# Side-chain replacements in a nanobody designed against a Micrococcales transcriptional regulator

A site built from short alanine side chains, exposed backbone and scattered charges poses a chemical problem: a binder must cover shallow nonpolar surface without leaving the polar groups beside it unpartnered. The site examined here belongs to a predicted transcriptional regulator from Micrococcales, whose sequence may represent a single domain. All structures and binding effects reported here were predicted by computation, and none was measured.

Target: MSSEAAPHRVVCRLDELLADRGLTLVQLAAATRVTVANLSVLKNDRARAVRFSTLTAVCDALGCQPGDLLVVVPEPRV

Starting nanobody: QVQLQESGGGLVQAGGSLRLSCAASGSISSIRVATWYRQAPGKQREWVATMIDDDNKLYASSVEGRFTLSRDNAKNTVYLQMNSLKPEDTAVYYCNLKDRYREYWGQGTQVTVSS

Here is the predicted structure of the unmutated complex.
Amino acid sequence: MSSEAAPHRVVCRLDELLADRGLTLVQLAAATRVTVANLSVLKNDRARAVRFSTLTAVCDALGCQPGDLLVVVPEPRV
Amino acid sequence: QVQLQESGGGLVQAGGSLRLSCAASGSISSIRVATWYRQAPGKQREWVATMIDDDNKLYASSVEGRFTLSRDNAKNTVYLQMNSLKPEDTAVYYCNLKDRYREYWGQGTQVTVSS
């Protein structure tokens, strides 16, 4: 496993968007010309960053906006 | 000022076909991305299909194999050919076009598929 990234509360909803549309990661990779590996890192919340070109391609293909794909979740309460 | 007009909707029996058109009026630069959405009564709008270019199209699994995107750049028009229609396809269909700088929406066209 990669080393731990700096703390953040950004969660990627790519799994949900793909499931809602009945699409696979491979289909999205083909349509966006983004590698399956890069999409997998994003899908599994392991990305430390995402290029704006990747955001554009994914959002155009899925018909969504960056805020549909990436969300900041609230801090947990104790 | 660019306006989009969807047309080609209507009432059709299950198993039938319709071709939706999305025509841009006014000056628009080259269409880069065309997307169709649909919204059934009481439901959230859902994505149907995206065309990035003539060889790069993506369809929702619910319509794959039945719906086909195409375009005529000379007319600034995008088409959605809908075959083997089902009652579940009943919705208002919306077209979205993006050029280099801007995004445009149509007002929607009703498609009703009777059983």

Residues are numbered sequentially along each chain, not by an antibody convention. Each mutant was made from and compared with the reference, meaning the best design so far, initially the starting nanobody.

## 1. Valine in place of Thr50

Binder Thr50, in CDR2, packed against target Ala61 and hydrogen-bonded to its backbone. The predicted effect of valine was to weaken binding greatly, and no reliable pose emerged. Valine has nearly the shape of threonine but lacks its hydroxyl, suggesting that the hydrogen bond mattered.

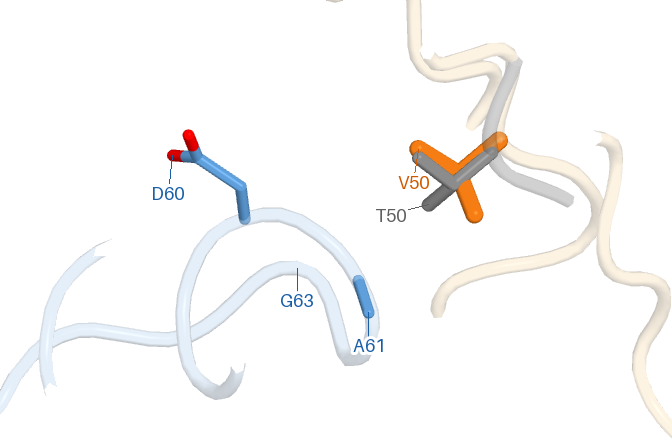
Valine in place of Thr50, overlaid on the reference pose near target Asp60, Ala61 and Gly63, with the old side chain gray, the new one orange and target residues blue. Only one of the repeated predictions is pictured each time, with dashes for its possible hydrogen bonds; the text counts only contacts that most of the models share.

## 2. Aspartate in place of Ile52

Binder Ile52, also in CDR2, rested on target Ala61. When introduced here, aspartate severely impaired predicted binding. The complex could not be modelled confidently, but a carboxylate would probably be a poor partner for an alanine methyl group, especially near the target's acidic Asp60.

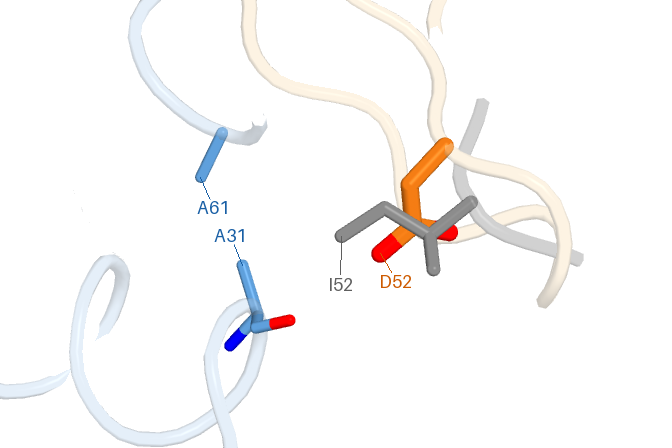
Aspartate in place of Ile52, with target Ala31 and Ala61.

## 3. Glutamine in place of Leu58

Binder Leu58, in CDR2, lay against target Leu23, Gln27, Ala31 and Ala61, bridging two helices. Glutamine amounted to a large downgrade in predicted binding, with no dependable pose. Its amide may have been costly to bury in this mostly nonpolar patch.

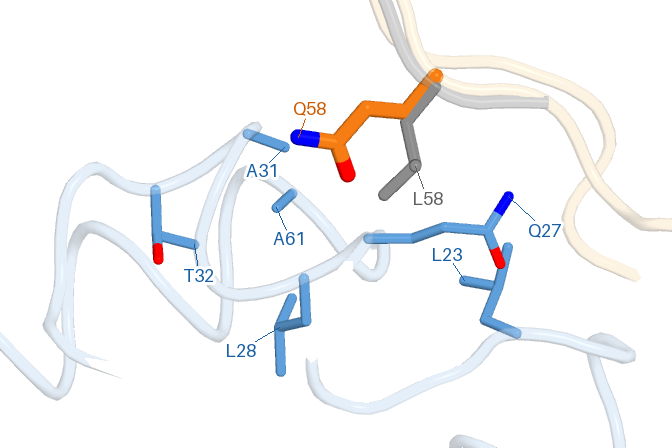
Glutamine in place of Leu58, overlaid on the reference pose near target Leu23, Gln27, Ala31 and Ala61.

## 4. Glycine in place of Val33

Binder Val33, in CDR1, packed against target Asp60. In the presence of glycine, modelled binding appeared diminished, and the pose became uncertain. Removing the side chain probably left a gap and may also have loosened the backbone.

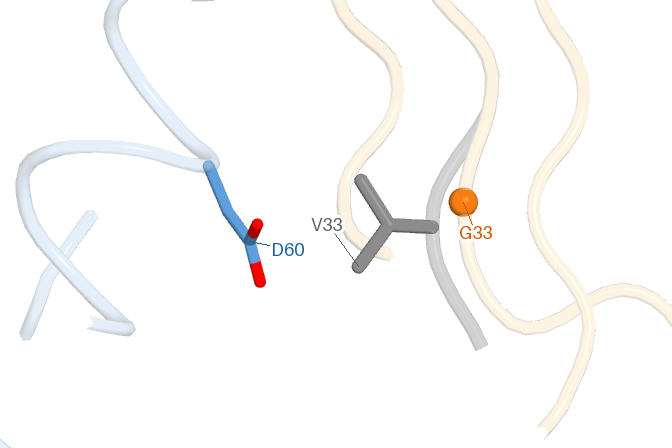
Glycine in place of Val33, with target Asp60.

## 5. Phenylalanine in place of Leu58

This mutant placed an aromatic ring where binder Leu58 met target Leu23, Gln27, Ala31 and Ala61. Its predicted effect was to weaken binding. No confident placement was found, and because phenylalanine is also hydrophobic, its size and flat shape were the likelier problem.

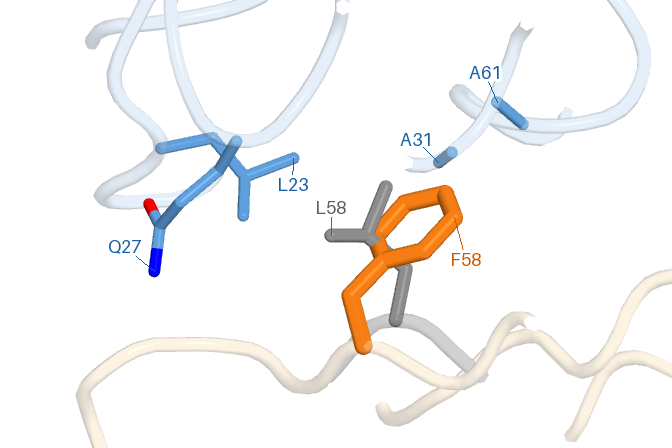
Phenylalanine in place of Leu58, with target Leu23, Gln27, Ala31 and Ala61.

## 6. Tyrosine in place of Leu58

Tyrosine brought a hydroxyl-bearing ring to the patch that binder Leu58 covered between the target's helices. Once introduced, it sharply impaired predicted binding and left the pose unresolved. The loss exceeded that with phenylalanine, perhaps because the hydroxyl added both length and a polar group to bury.

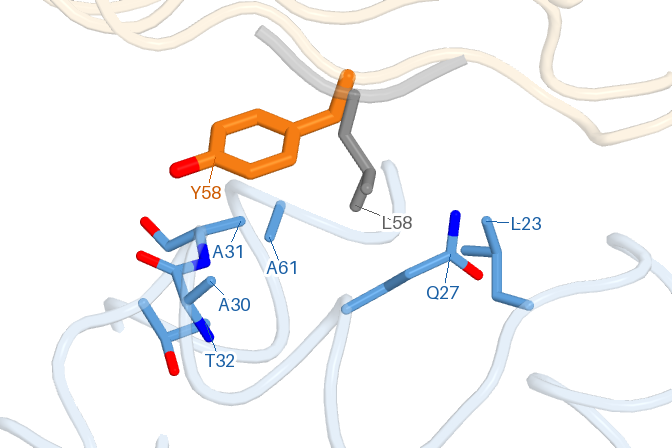
Tyrosine in place of Leu58, overlaid on the reference pose near target Leu23, Gln27, Ala31 and Ala61.

## 7. Phenylalanine in place of Thr50

Phenylalanine replaced the small binder residue that packed on and hydrogen-bonded to target Ala61. This was a major downgrade to computed binding, without a trustworthy pose. Like valine, phenylalanine offers no side-chain hydrogen bond, and its ring probably also crowded the target backbone.

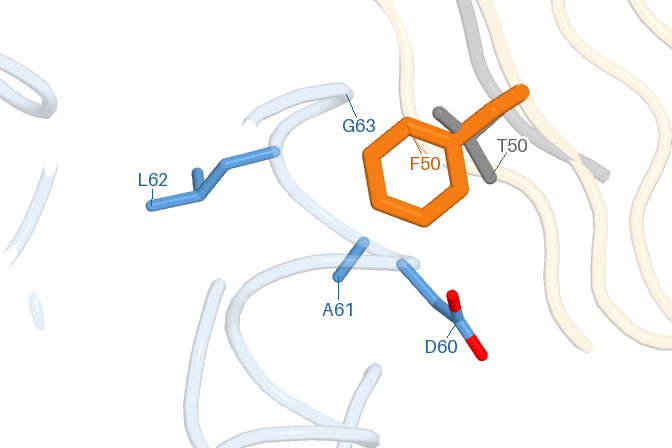
Phenylalanine in place of Thr50, overlaid on the reference pose near target Asp60, Ala61, Leu62 and Gly63.

## 8. Aspartate in place of Glu103

Binder Glu103, in CDR3, only grazed target Gln65. With aspartate present, predicted binding appeared essentially unaffected. The shorter side chain made no persistent target contact, consistent with a peripheral position. The salt bridge from binder Lys98 to target Asp60 also disappeared, and the contacts did not explain why this carried no evident cost.

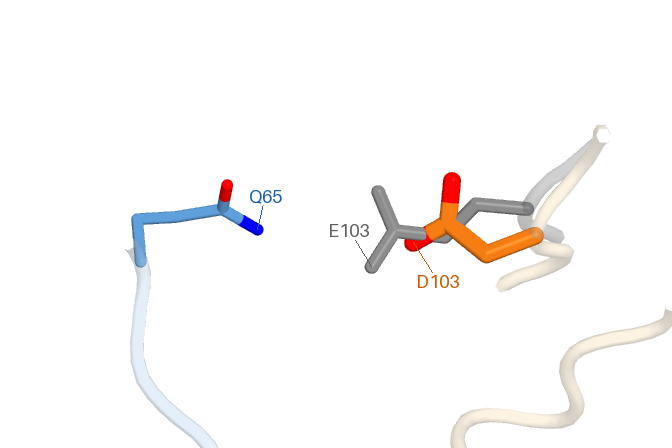
Aspartate in place of Glu103, with target Gln65.

## 9. Threonine in place of Leu58

Threonine shortened the binder side chain that had reached target Leu23, Gln27, Ala31 and Ala61. The replacement left predicted binding about as it was, and the reference was retained. The nanobody adopted a different pose, however, in which Thr58 packed only on target Gln27. The result may therefore reflect an alternative fit more than tolerance within the original one.

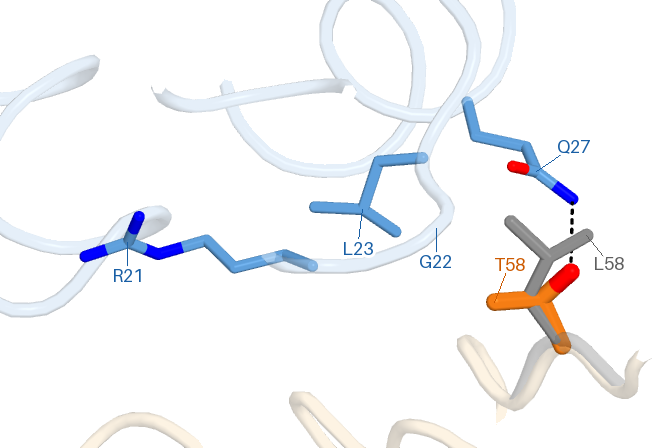
Threonine in place of Leu58, with the reference binder overlaid on the new pose near target Arg21, Gly22, Leu23 and Gln27.

## 10. Aspartate in place of Thr35

Binder Thr35, in CDR1, made only glancing contact with target Asp60 and Gly63. Introducing aspartate badly impaired predicted binding, and no convincing complex was obtained. Repulsion from target Asp60 was a plausible cause, a reminder that a position with little contact can still be sensitive to charge.

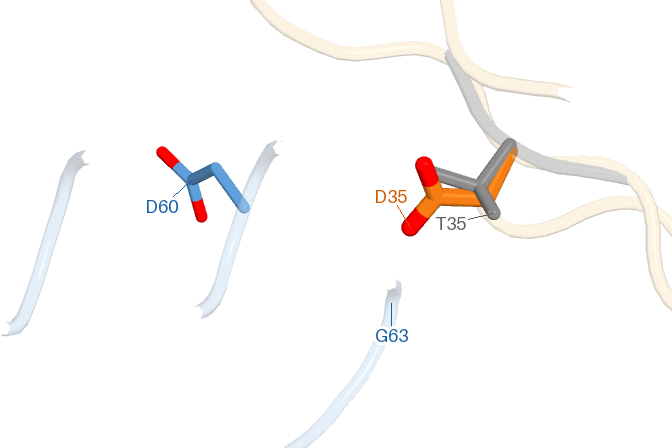
Aspartate in place of Thr35, overlaid on the reference pose near target Asp60 and Gly63.

## 11. Leucine in place of Val33

Leucine lengthened the binder side chain resting on target Asp60. It was a neutral replacement for predicted binding and was not kept. Leu33 still packed on Asp60, while binder Leu58 lost touch with target Gln27. Together with the glycine mutant, this suggested that an aliphatic side chain helped here but extra bulk added nothing.

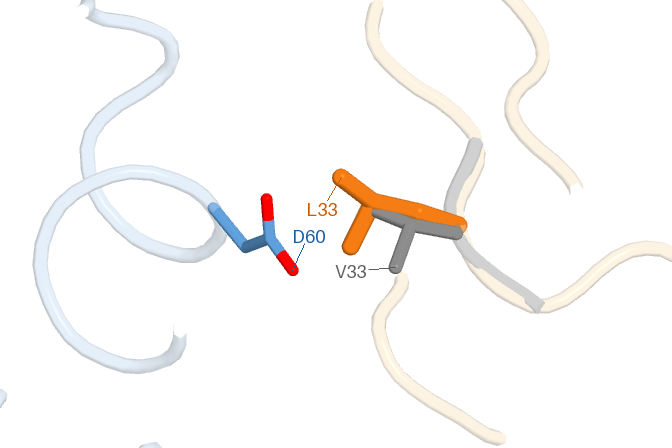
Leucine in place of Val33, with target Asp60.

## 12. Asparagine in place of Lys98

Binder Lys98, in CDR3, formed a salt bridge with target Asp60. In the presence of asparagine, computed binding appeared reduced, and the binder could not be placed reliably. A short, neutral amide probably supplied neither the reach nor the charge of lysine.

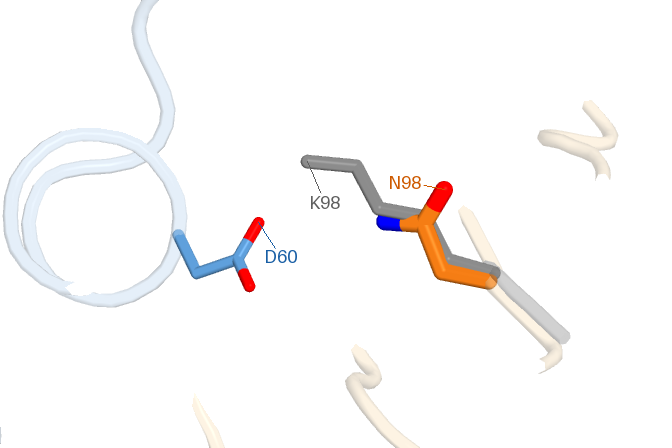
Asparagine in place of Lys98, with target Asp60.

## 13. Tyrosine in place of Lys98

Here an aromatic residue replaced the binder's charged partner for target Asp60. The effect was to weaken predicted binding substantially, leaving no well-defined pose. Tyrosine can donate a hydrogen bond, but its rigid, uncharged ring was apparently a poor substitute for a flexible cation.

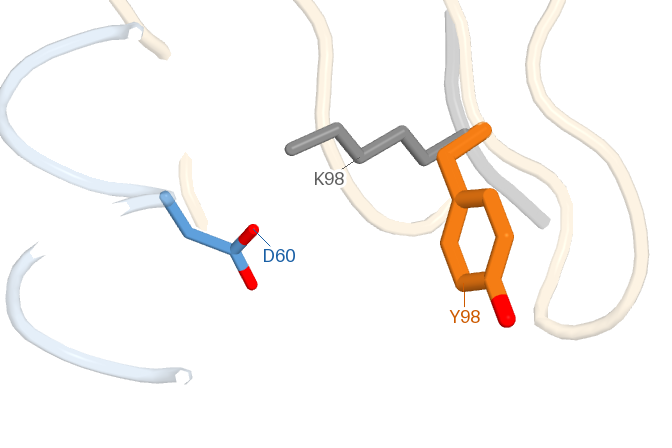
Tyrosine in place of Lys98, overlaid on the reference pose near target Asp60.

## 14. Glycine in place of Lys98

Glycine removed the whole binder side chain that paired with target Asp60. When introduced, it greatly impaired modelled binding, and the pose was uncertain. Every replacement here removed a positive charge, although the Asp103 mutant had lost the salt bridge without penalty. Lysine may thus have contributed through general charge complementarity or support of CDR3 as well.

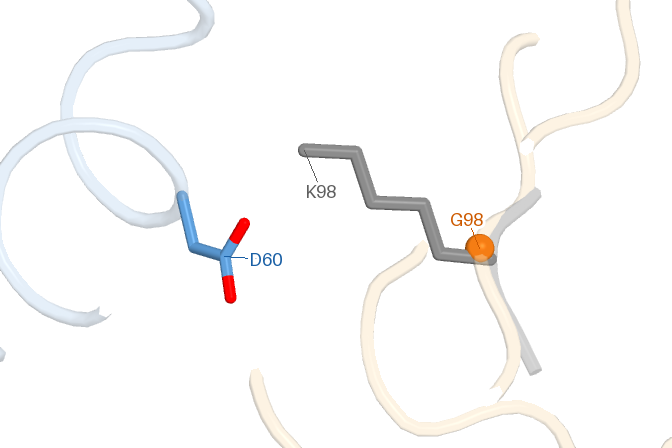
Glycine in place of Lys98, overlaid on the reference pose near target Asp60.

## 15. Tyrosine in place of Ile52

Tyrosine enlarged the binder side chain that lay on target Ala61. It represented a steep downgrade in predicted binding and yielded no credible pose. The broad, rigid ring probably could not be accommodated against the target helix.

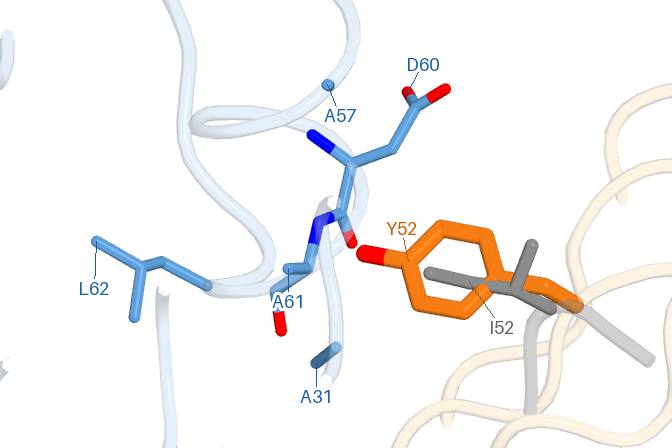
Tyrosine in place of Ile52, overlaid on the reference pose near target Ala31, Ala57, Asp60 and Ala61.

## 16. Isoleucine in place of Lys57

Binder Lys57, in CDR2, had no lasting contact with the target. With isoleucine present, predicted binding appeared enhanced, and this mutant became the reference. Ile57 made no steady contact either, so the contacts did not explain the gain. A beta-branched residue may have stabilized the strand carrying binder Leu58.

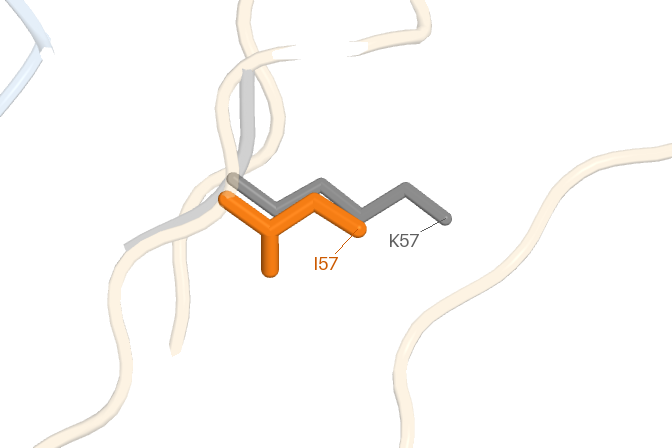
Isoleucine in place of Lys57, with no target residue near enough to be drawn.

## 17. Methionine in place of Ile52

In the reference carrying Ile57, binder Ile52 packed on target Ala61. What methionine did to predicted binding was strengthen it, and the replacement was carried forward. Met52 kept that contact and also reached target Ala57 and Asp60. Its flexible, unbranched chain probably followed the helix surface without the charge of aspartate or the bulk of tyrosine.

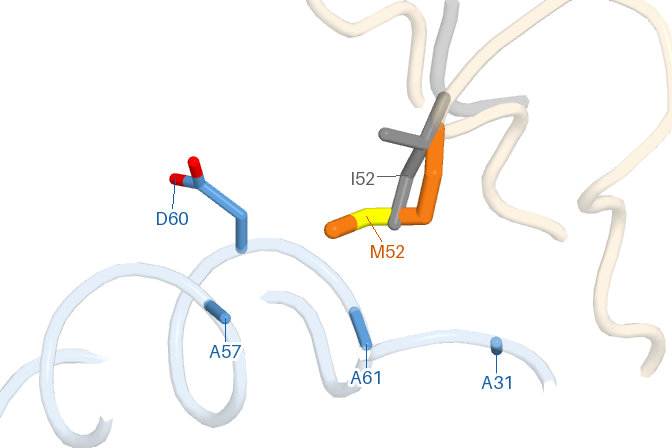
Methionine in place of Ile52, with target Ala31, Ala57, Asp60 and Ala61.

## 18. Isoleucine in place of Asn56

Binder Asn56, in CDR2, lay against target Ala31. When introduced alongside Ile57 and Met52, isoleucine improved predicted binding, and this mutant became the reference. Ile56 still packed on Ala31, while binder Met52 lost its contact with target Ala57. A hydrocarbon side chain probably matched the alanine methyl group better than an amide had.

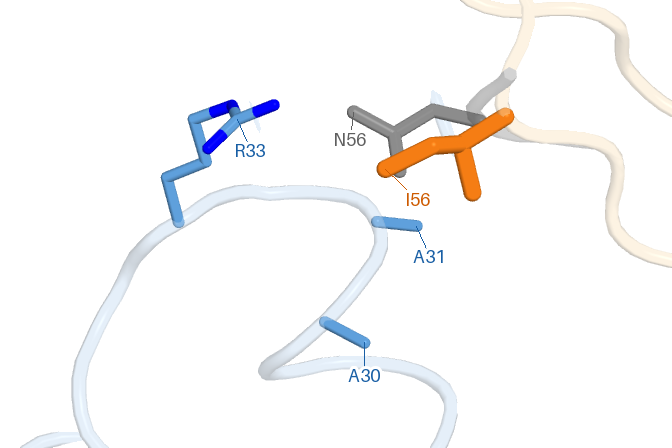
Isoleucine in place of Asn56, with target Ala30, Ala31 and Arg33.

## The final design

The best design carried Met52, Ile56 and Ile57, all in CDR2. Its predicted binding was far better than that of the starting nanobody, although the interface was modelled with only moderate confidence. Met52 lay against target Ala31, Asp60 and Ala61, and the unchanged binder Asp54 formed a salt bridge with target Arg33 that was not seen at the start.

Final nanobody: QVQLQESGGGLVQAGGSLRLSCAASGSISSIRVATWYRQAPGKQREWVATMMDDDIILYASSVEGRFTLSRDNAKNTVYLQMNSLKPEDTAVYYCNLKDRYREYWGQGTQVTVSS

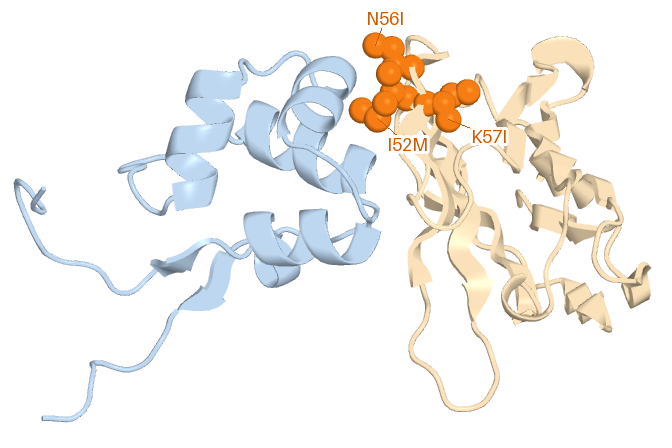
The final complex, with the target pale blue, the binder pale orange and the side chains that differ from the start shown as orange spheres.

## What the predictions favor

The predictions favored nonpolar, nonaromatic binder side chains over the target patch around Ala31 and Ala61: methionine at 52, isoleucine at 56 and leucine at 58. Threonine at 58 was comparable only with a different pose. Isoleucine at 57 helped, apparently indirectly. The preferred polar partners were binder Thr50 for the backbone of target Ala61 and binder Lys98 for target Asp60, with valine or leucine at binder position 33 alongside.

The framework also carried part of the modelled interface, though it was never varied. Binder Tyr37 and Ser61 hydrogen-bonded to the backbone of target Gly63 and Arg21, respectively, and binder Trp47 packed on target Arg21 and Leu23.

The predictions disfavored aromatic rings at binder positions 50, 52, 58 and 98, aspartate at 35 or 52, glutamine at 58 and glycine at 33, as well as loss of the hydroxyl at 50 or the positive charge at 98.